The target was PurS from an unclassified Synechococcus, a small subunit of the purine biosynthesis enzyme phosphoribosylformylglycinamidine synthase.

Target sequence: MPRFHARVLVSLRPSVLDPAGEATRAASSRLGVEGVNRLRIGKAVELEIEAADADTARSRVELLSDRLLANPVIENWEMELSEIPANGTGQSA

The binder was an antibody Fv, with its heavy chain (HC) and light chain (LC) each numbered sequentially.

Starting design: VH: EVQLQQSGPELVKPGASVKMSCKASGYIFGSYPLHWVKQKPGQGLEWIGYIDPLNGKIKYNEKFKGKATLTSDKSSSTAYMELSSLASEDSAVYYCARNRPARGFLYWGQGTLVTVSA VL: NIMMTQSPSSLAVSAGEKVTMSCKSSQSLYSSDFKSDSLAWYQQKPGQSPKLLIYWASERYSGVPDRFTGSGSGTDFTLTISSVQAEDLAVYYCHQEYDGWTFGGGTKLEIK

Modelled complex:
Amino acid sequence: MPRFHARVLVSLRPSVLDPAGEATRAASSRLGVEGVNRLRIGKAVELEIEAADADTARSRVELLSDRLLANPVIENWEMELSEIPANGTGQSA
Amino acid sequence: EVQLQQSGPELVKPGASVKMSCKASGYIFGSYPLHWVKQKPGQGLEWIGYIDPLNGKIKYNEKFKGKATLTSDKSSSTAYMELSSLASEDSAVYYCARNRPARGFLYWGQGTLVTVSA
Amino acid sequence: NIMMTQSPSSLAVSAGEKVTMSCKSSQSLYSSDFKSDSLAWYQQKPGQSPKLLIYWASERYSGVPDRFTGSGSGTDFTLTISSVQAEDLAVYYCHQEYDGWTFGGGTKLEIK
Repeated sequence: MPRFHARVLVSLRPSVLDPAGEATRAASSRLGVEGVNRLRIGKAVELEIEAADADTARSRVELLSDRLLANPVIENWEMELSEIPANGTGQSA
Repeated sequence: EVQLQQSGPELVKPGASVKMSCKASGYIFGSYPLHWVKQKPGQGLEWIGYIDPLNGKIKYNEKFKGKATLTSDKSSSTAYMELSSLASEDSAVYYCARNRPARGFLYWGQGTLVTVSA
Repeated sequence: NIMMTQSPSSLAVSAGEKVTMSCKSSQSLYSSDFKSDSLAWYQQKPGQSPKLLIYWASERYSGVPDRFTGSGSGTDFTLTISSVQAEDLAVYYCHQEYDGWTFGGGTKLEIK
């Protein structure tokens, strides 16, 4: 069964307040880092999945993102997907 | 911030070929397939096919096999569609679009107008 | 091969009126994985690219006004606009992703 690595990048929608992001932006100014006009905090969720093909892997990761990894009311997400090469040690016994 | 920027309009003669482009930005190009959709003036939408930049997989609507050829260039994050043996029925706007799996086409290019005129 | 049939092909209403339009598929679009129908609705205003309104038959995409409601299941689906606004002038397409990618023929909405 082919294996895939997925990274799901979850972020608040632009219209949603991000108090942690604003607090971090203010702290960056106190640190002396100039020019940070906007700062938003999100999460990256990394996972590995077995699926028959890339289309199936994407569908499963999309379902997981919608139902578990993100709150779709206030958050957006995008996935990154790559195929994990077969290395021989995980082959059928 | 996902954007799909398509190449400009084409005016071509019958029997010629045309190659159009769709440059993707705002995401990792191999993460999602890119689809192509045809719309003749004043008519509905018709799915042409997709290309998966992750693995090079291509799927065509049977109607467009032999008419459309899909390619992509990962290094430039650009998908291409070539239409061959152009006839008047090929005059249309051609869109590229990126799906969200099972959730439809959220991102669309602005369209490339192809006009086939004698 | 899944066929998608939309009706009516066109209609005209006054602003503030309620409209409904139909989309029928030649087979069930229900996905057991998503526990949802793989049916989307698009709005295409004159001179613009299509815009996603509804996915999974009834889920509004972010920013889509509450007056747009998708309903139905299996093979019979409906898009309802509860109080039509002037800016709703468009062609509306349904679209399936259950097996392949098929659009309906569209319903043109005009405002009198």

The site comprised a helical face running from A54 to R67, a strand from W77 to E83, and nearby F4 and R13. It was largely acidic, with R58 a prominent exception. Residues marked HC or LC belong to the binder, and the rest to the target. All structures and binding changes here were computed, not observed.

The first mutant combined HC D52->P and HC L54->I. HC D52 had formed a salt bridge with R58, close to the like-charged D55, and HC L54 had rested against F4, L81 and S82. Checked in silico, the pair looked like a major downgrade. No reliable pose emerged. Proline removed the charge pairing with R58 and may have distorted CDR-H2, but its effect could not be separated from the isoleucine's.

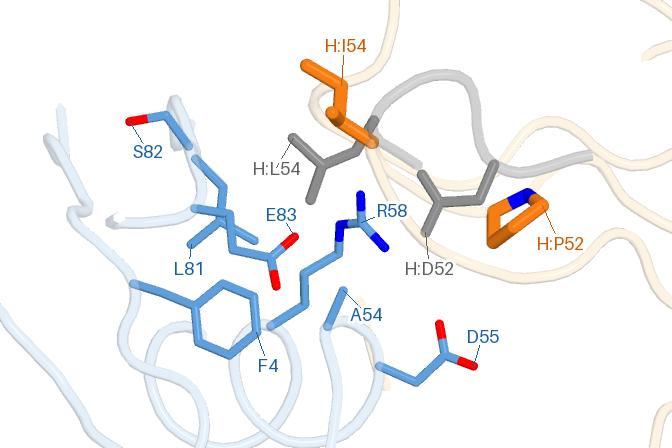
HC D52->P and HC L54->I laid onto the earlier pose near F4, D55, R58 and L81, with old side chains gray, new ones orange and target residues blue. In every panel, a dashed line is a polar contact in that particular model; the text follows the consensus of the predictions, so the two can differ.

HC R100->S shortened a CDR-H3 arginine that had paired with E62, lain against W77 and hydrogen-bonded to its backbone. When it was introduced, the predicted complex was tighter, and this became the running best. The serine hydrogen-bonded to E62, as did HC Y32 and the backbone of HC A102, while HC R103 lost its salt bridge there. A smaller residue probably let the loop settle around the glutamate.

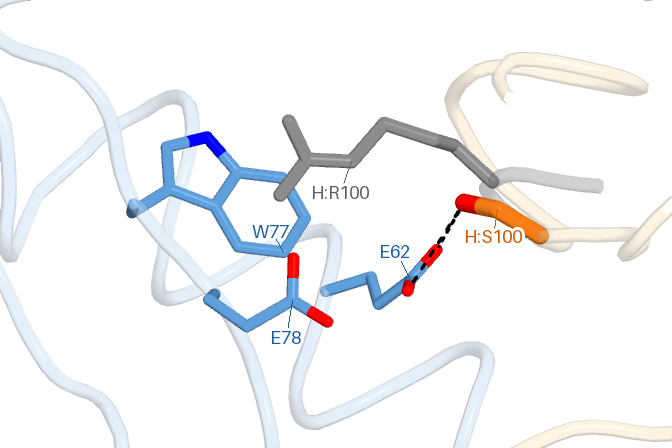
HC R100->S with target E62, W77 and E78.

HC Y32->F came with LC S62->P. The tyrosine had touched M79 and hydrogen-bonded to its backbone and to E62, while the serine had touched R13 and hydrogen-bonded to N76. With both in place, the binder appeared to underperform the running best in the model. The new residues still touched M79 and R13, respectively, but those hydrogen bonds were gone. Losing either hydroxyl could have been responsible.

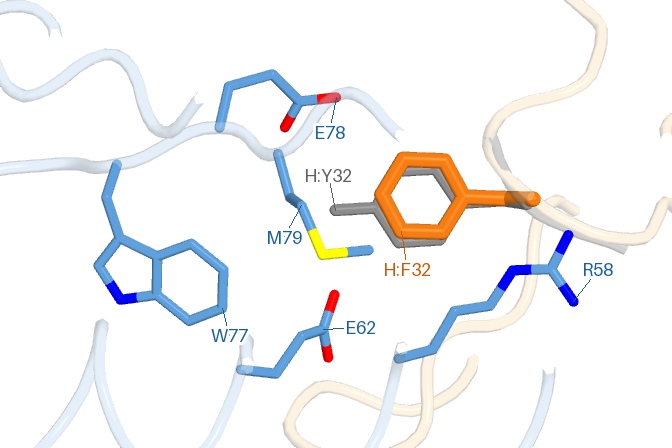
HC Y32->F with target E62, W77, E78 and M79.

HC A102->G was paired with HC Y107->P. The alanine had packed against E62 and bonded to it through its backbone, whereas the tyrosine had only grazed E78. In silico, this looked like a steep downgrade. Neither replacement held a stable contact, and LC F34 let go of L63 and R67, although HC R103 gained a salt bridge with D66. Glycine's flexibility or proline's constraint may have unsettled CDR-H3.

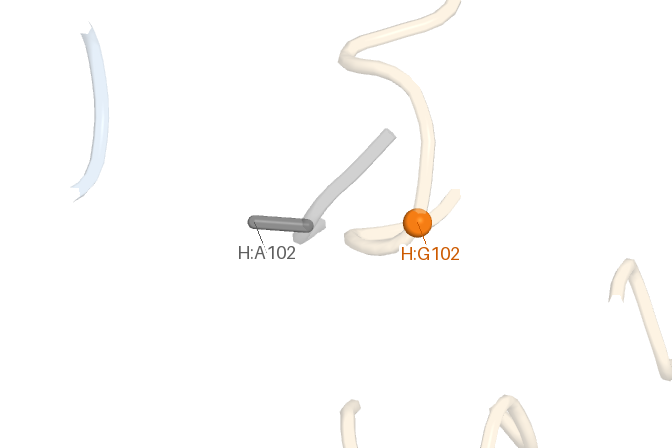
HC A102->G with the old binder laid onto the new pose and no target residue near enough to draw.

HC Y32->M and HC A102->Y replaced two residues that bonded to E62, the tyrosine also holding M79. When they were introduced, the predicted complex was much weaker. The model could not place the binder with confidence. Methionine lacked the hydroxyl, and a tyrosine may have been too bulky for the alanine's place, so either could have done the damage.

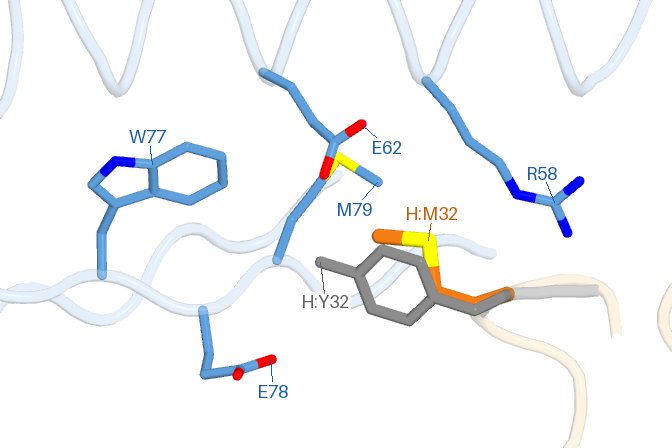
HC Y32->M with target R58, E62 and M79.

HC P101->K changed a proline that had sat against R58 and S59 on the helix. With lysine in place, the binder was predicted to fall short of the running best. It kept both contacts and added a backbone hydrogen bond to E62, but LC W56 lost L63 and D66, and HC Y32 lost its bond to E62. The lysine found no salt bridge, so it probably brought an unrewarded charge near R58.

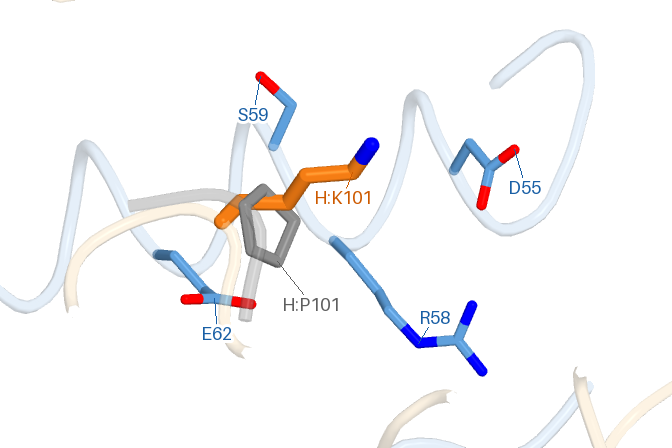
HC P101->K with target D55, R58, S59 and E62.

HC P101->Y changed the same proline, together with LC F34->W, where phenylalanine had touched S59 and L63 and made a backbone hydrogen bond to R67. Checked in silico, this looked like an upgrade, and both were carried forward. The tyrosine spanned D55, R58, S59 and E62, bonding to E62 through its backbone. The tryptophan covered E62, L63 and D66 and kept the R67 bond, while HC R103 paired with D66. Broader aromatic coverage of the helix probably outweighed the loss of the HC Y32 and HC S100 bonds to E62, though neither ring could be credited alone.

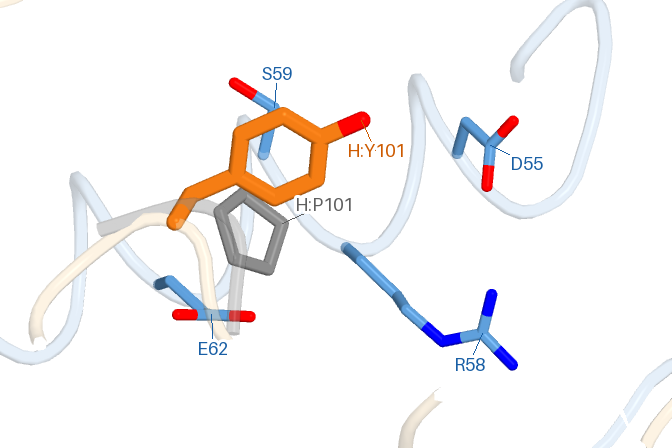
HC P101->Y with target D55, R58, S59 and E62.

HC Y27->K replaced a CDR-H1 tyrosine that had only brushed E78. On its introduction, the modelled complex was far weaker. The lysine merely skimmed E80, and HC Y32 lost its packing against E78. Such small contact changes hardly explained the drop; perhaps the ring had supported the loop's shape.

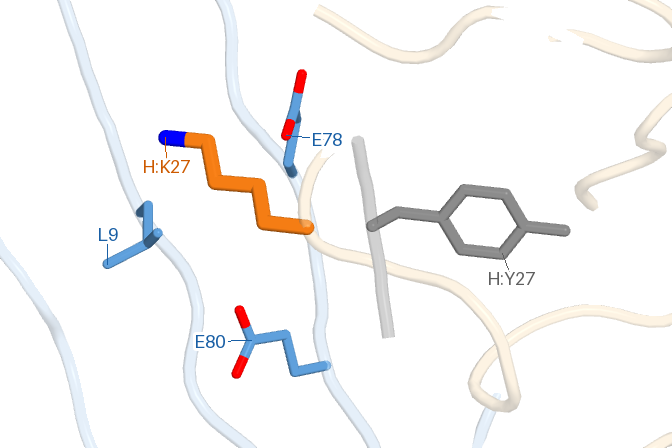
HC Y27->K with target L9, E78 and E80.

HC Y32->E was combined with HC L54->Y. HC Y32 had lain against E78 and M79, bonding to the M79 backbone, and HC L54 had touched S82. With these in place, the binder was predicted to trail the running best by a wide margin. No dependable pose was found. Glutamate may have been repelled by E62 and E78, or the larger ring may have crowded the strand.

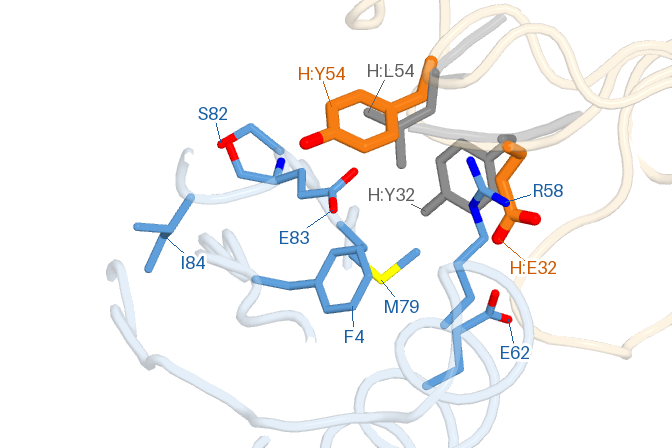
HC Y32->E and HC L54->Y laid onto the earlier pose near F4, E62, M79 and S82.

HC P33->T altered a proline that had packed against R58. The in silico check showed a large downgrade. Threonine made no lasting contact with the target. Proline had probably supplied both a nonpolar surface for the arginine and a rigid CDR-H1 backbone.

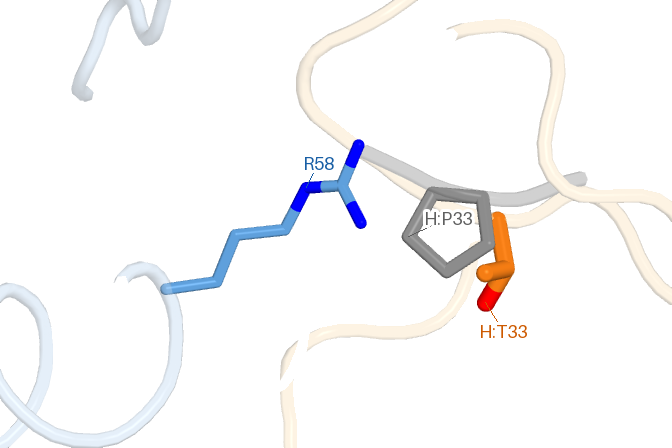
HC P33->T with target R58.

HC S100->R restored the original arginine where serine by then scarcely reached E62. When it was reintroduced, the predicted complex was much weaker. Arginine bonded to the W77 backbone without recovering its E62 salt bridge, and HC A102 lost its hold on E62 and W77. New contacts elsewhere with D55 and D66 did not compensate. This again suggested that the serine's value lay in leaving room for its neighbours.

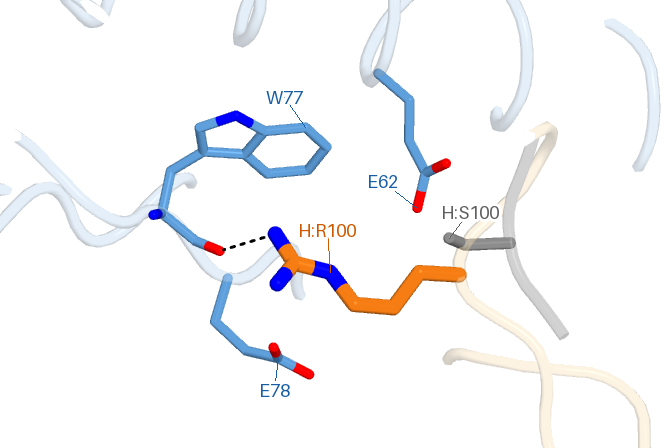
HC S100->R with target E62, W77 and E78.

LC D33->E lengthened an aspartate that had made only glancing contact with L63. With it in place, the binder appeared to match the running best in the model, and the mutation was not kept. Both the glutamate and LC W34 hydrogen-bonded to S59. These bonds probably offered little beyond what water already provided.

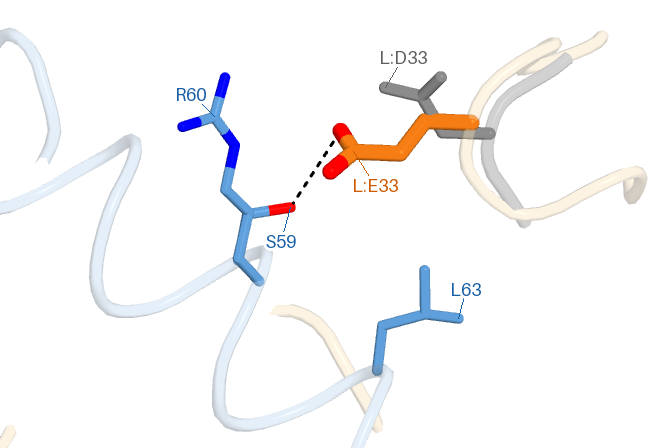
LC D33->E with target S59, R60 and L63.

HC Y50->R replaced a CDR-H2 tyrosine at the edge of contact with D55. Checked in silico, it looked like an upgrade and became the running best. The arginine formed a salt bridge with D55, while HC K57 lost its own, and LC W34 gained a hydrogen bond to S59. Arginine was probably the better-placed partner for D55, enough to offset its closeness to R58.

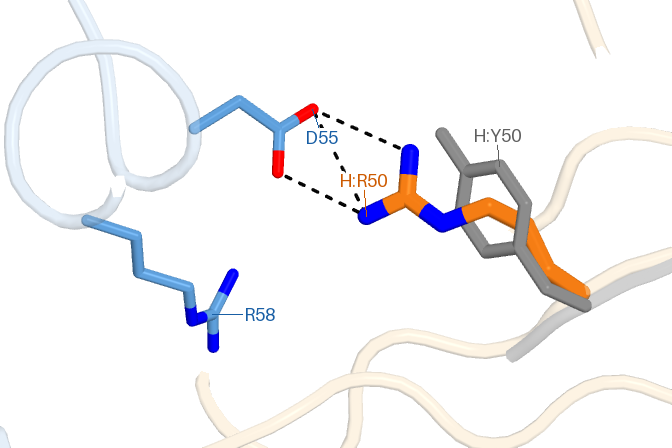
HC Y50->R with target D55 and R58.

HC I28->V trimmed an isoleucine that had leaned on E80. When it was introduced, the predicted complex was essentially no different, so isoleucine stayed. Valine made the same contact, suggesting that the extra carbon contributed little.

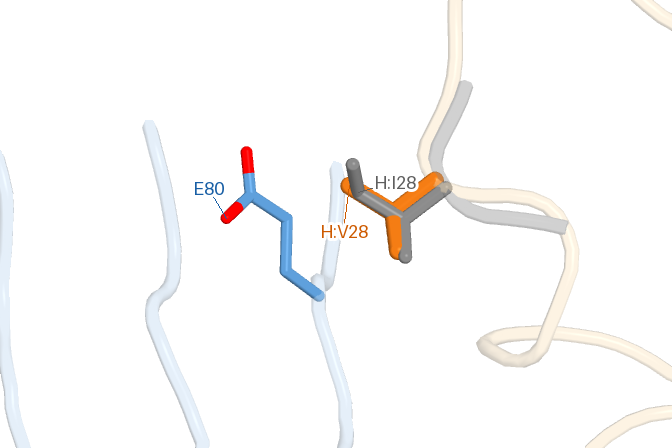
HC I28->V with target E80.

HC G30->T added a side chain to a glycine whose backbone had hydrogen-bonded to R58. With threonine in place, the binder was predicted to be level with the running best, and glycine was retained. The bond survived, presumably because it needed no side chain, while HC L54 slipped off F4 and L81 at no evident cost.

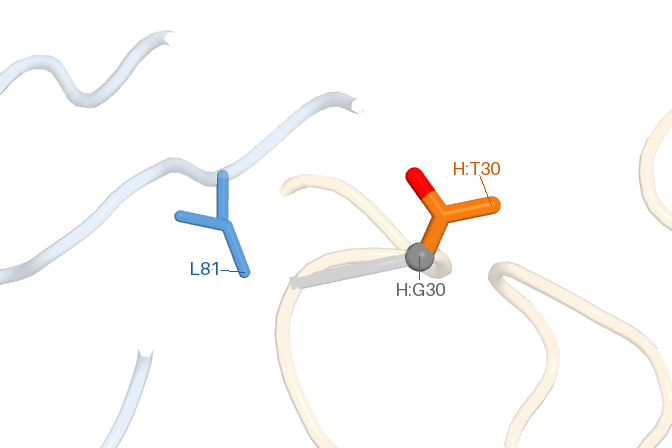
HC G30->T with target L81.

The best design overall carried HC Y50->R, HC R100->S, HC P101->Y and LC F34->W. It was predicted to bind far better than the starting design, with a confidently modelled interface.

Final design: VH: EVQLQQSGPELVKPGASVKMSCKASGYIFGSYPLHWVKQKPGQGLEWIGRIDPLNGKIKYNEKFKGKATLTSDKSSSTAYMELSSLASEDSAVYYCARNSYARGFLYWGQGTLVTVSA VL: NIMMTQSPSSLAVSAGEKVTMSCKSSQSLYSSDWKSDSLAWYQQKPGQSPKLLIYWASERYSGVPDRFTGSGSGTDFTLTISSVQAEDLAVYYCHQEYDGWTFGGGTKLEIK

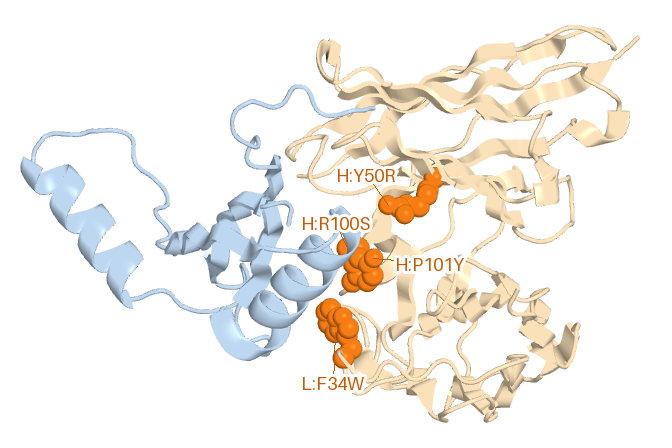
The final complex, with the target pale blue, the binder pale orange and the side chains that differ from the start as orange spheres.

Overall, the predictions favored a binder that covered the helix with aromatic rings and placed its charges precisely. HC Y101 and LC W34, favored as a pair, spanned D55 to R67. Small HC S100 suited the space beside E62, where the HC A102 backbone supplied a hydrogen bond. Arginines at HC 50, 98 and 103 met D55, E78 and D66, while R58 was held by acidic HC D52, HC P33 and the backbones of HC G30 and HC S31. Along the strand, HC Y32 offered a ring and a hydroxyl to M79, and HC L54 gave nonpolar contact with F4, L81 and S82. HC 28, HC 30 and LC 33 tolerated the modest changes tried.

The predictions argued against adding positive charge simply because the site was acidic: lysine at HC 27 or 101 and arginine at HC 100 all fared badly. They also disfavored replacing HC P33 with threonine. Every mutant that changed HC Y32, D52, L54, A102 or Y107, or LC S62, lost ground as well, but each carried two mutations, so the case for keeping any one of those residues was less certain.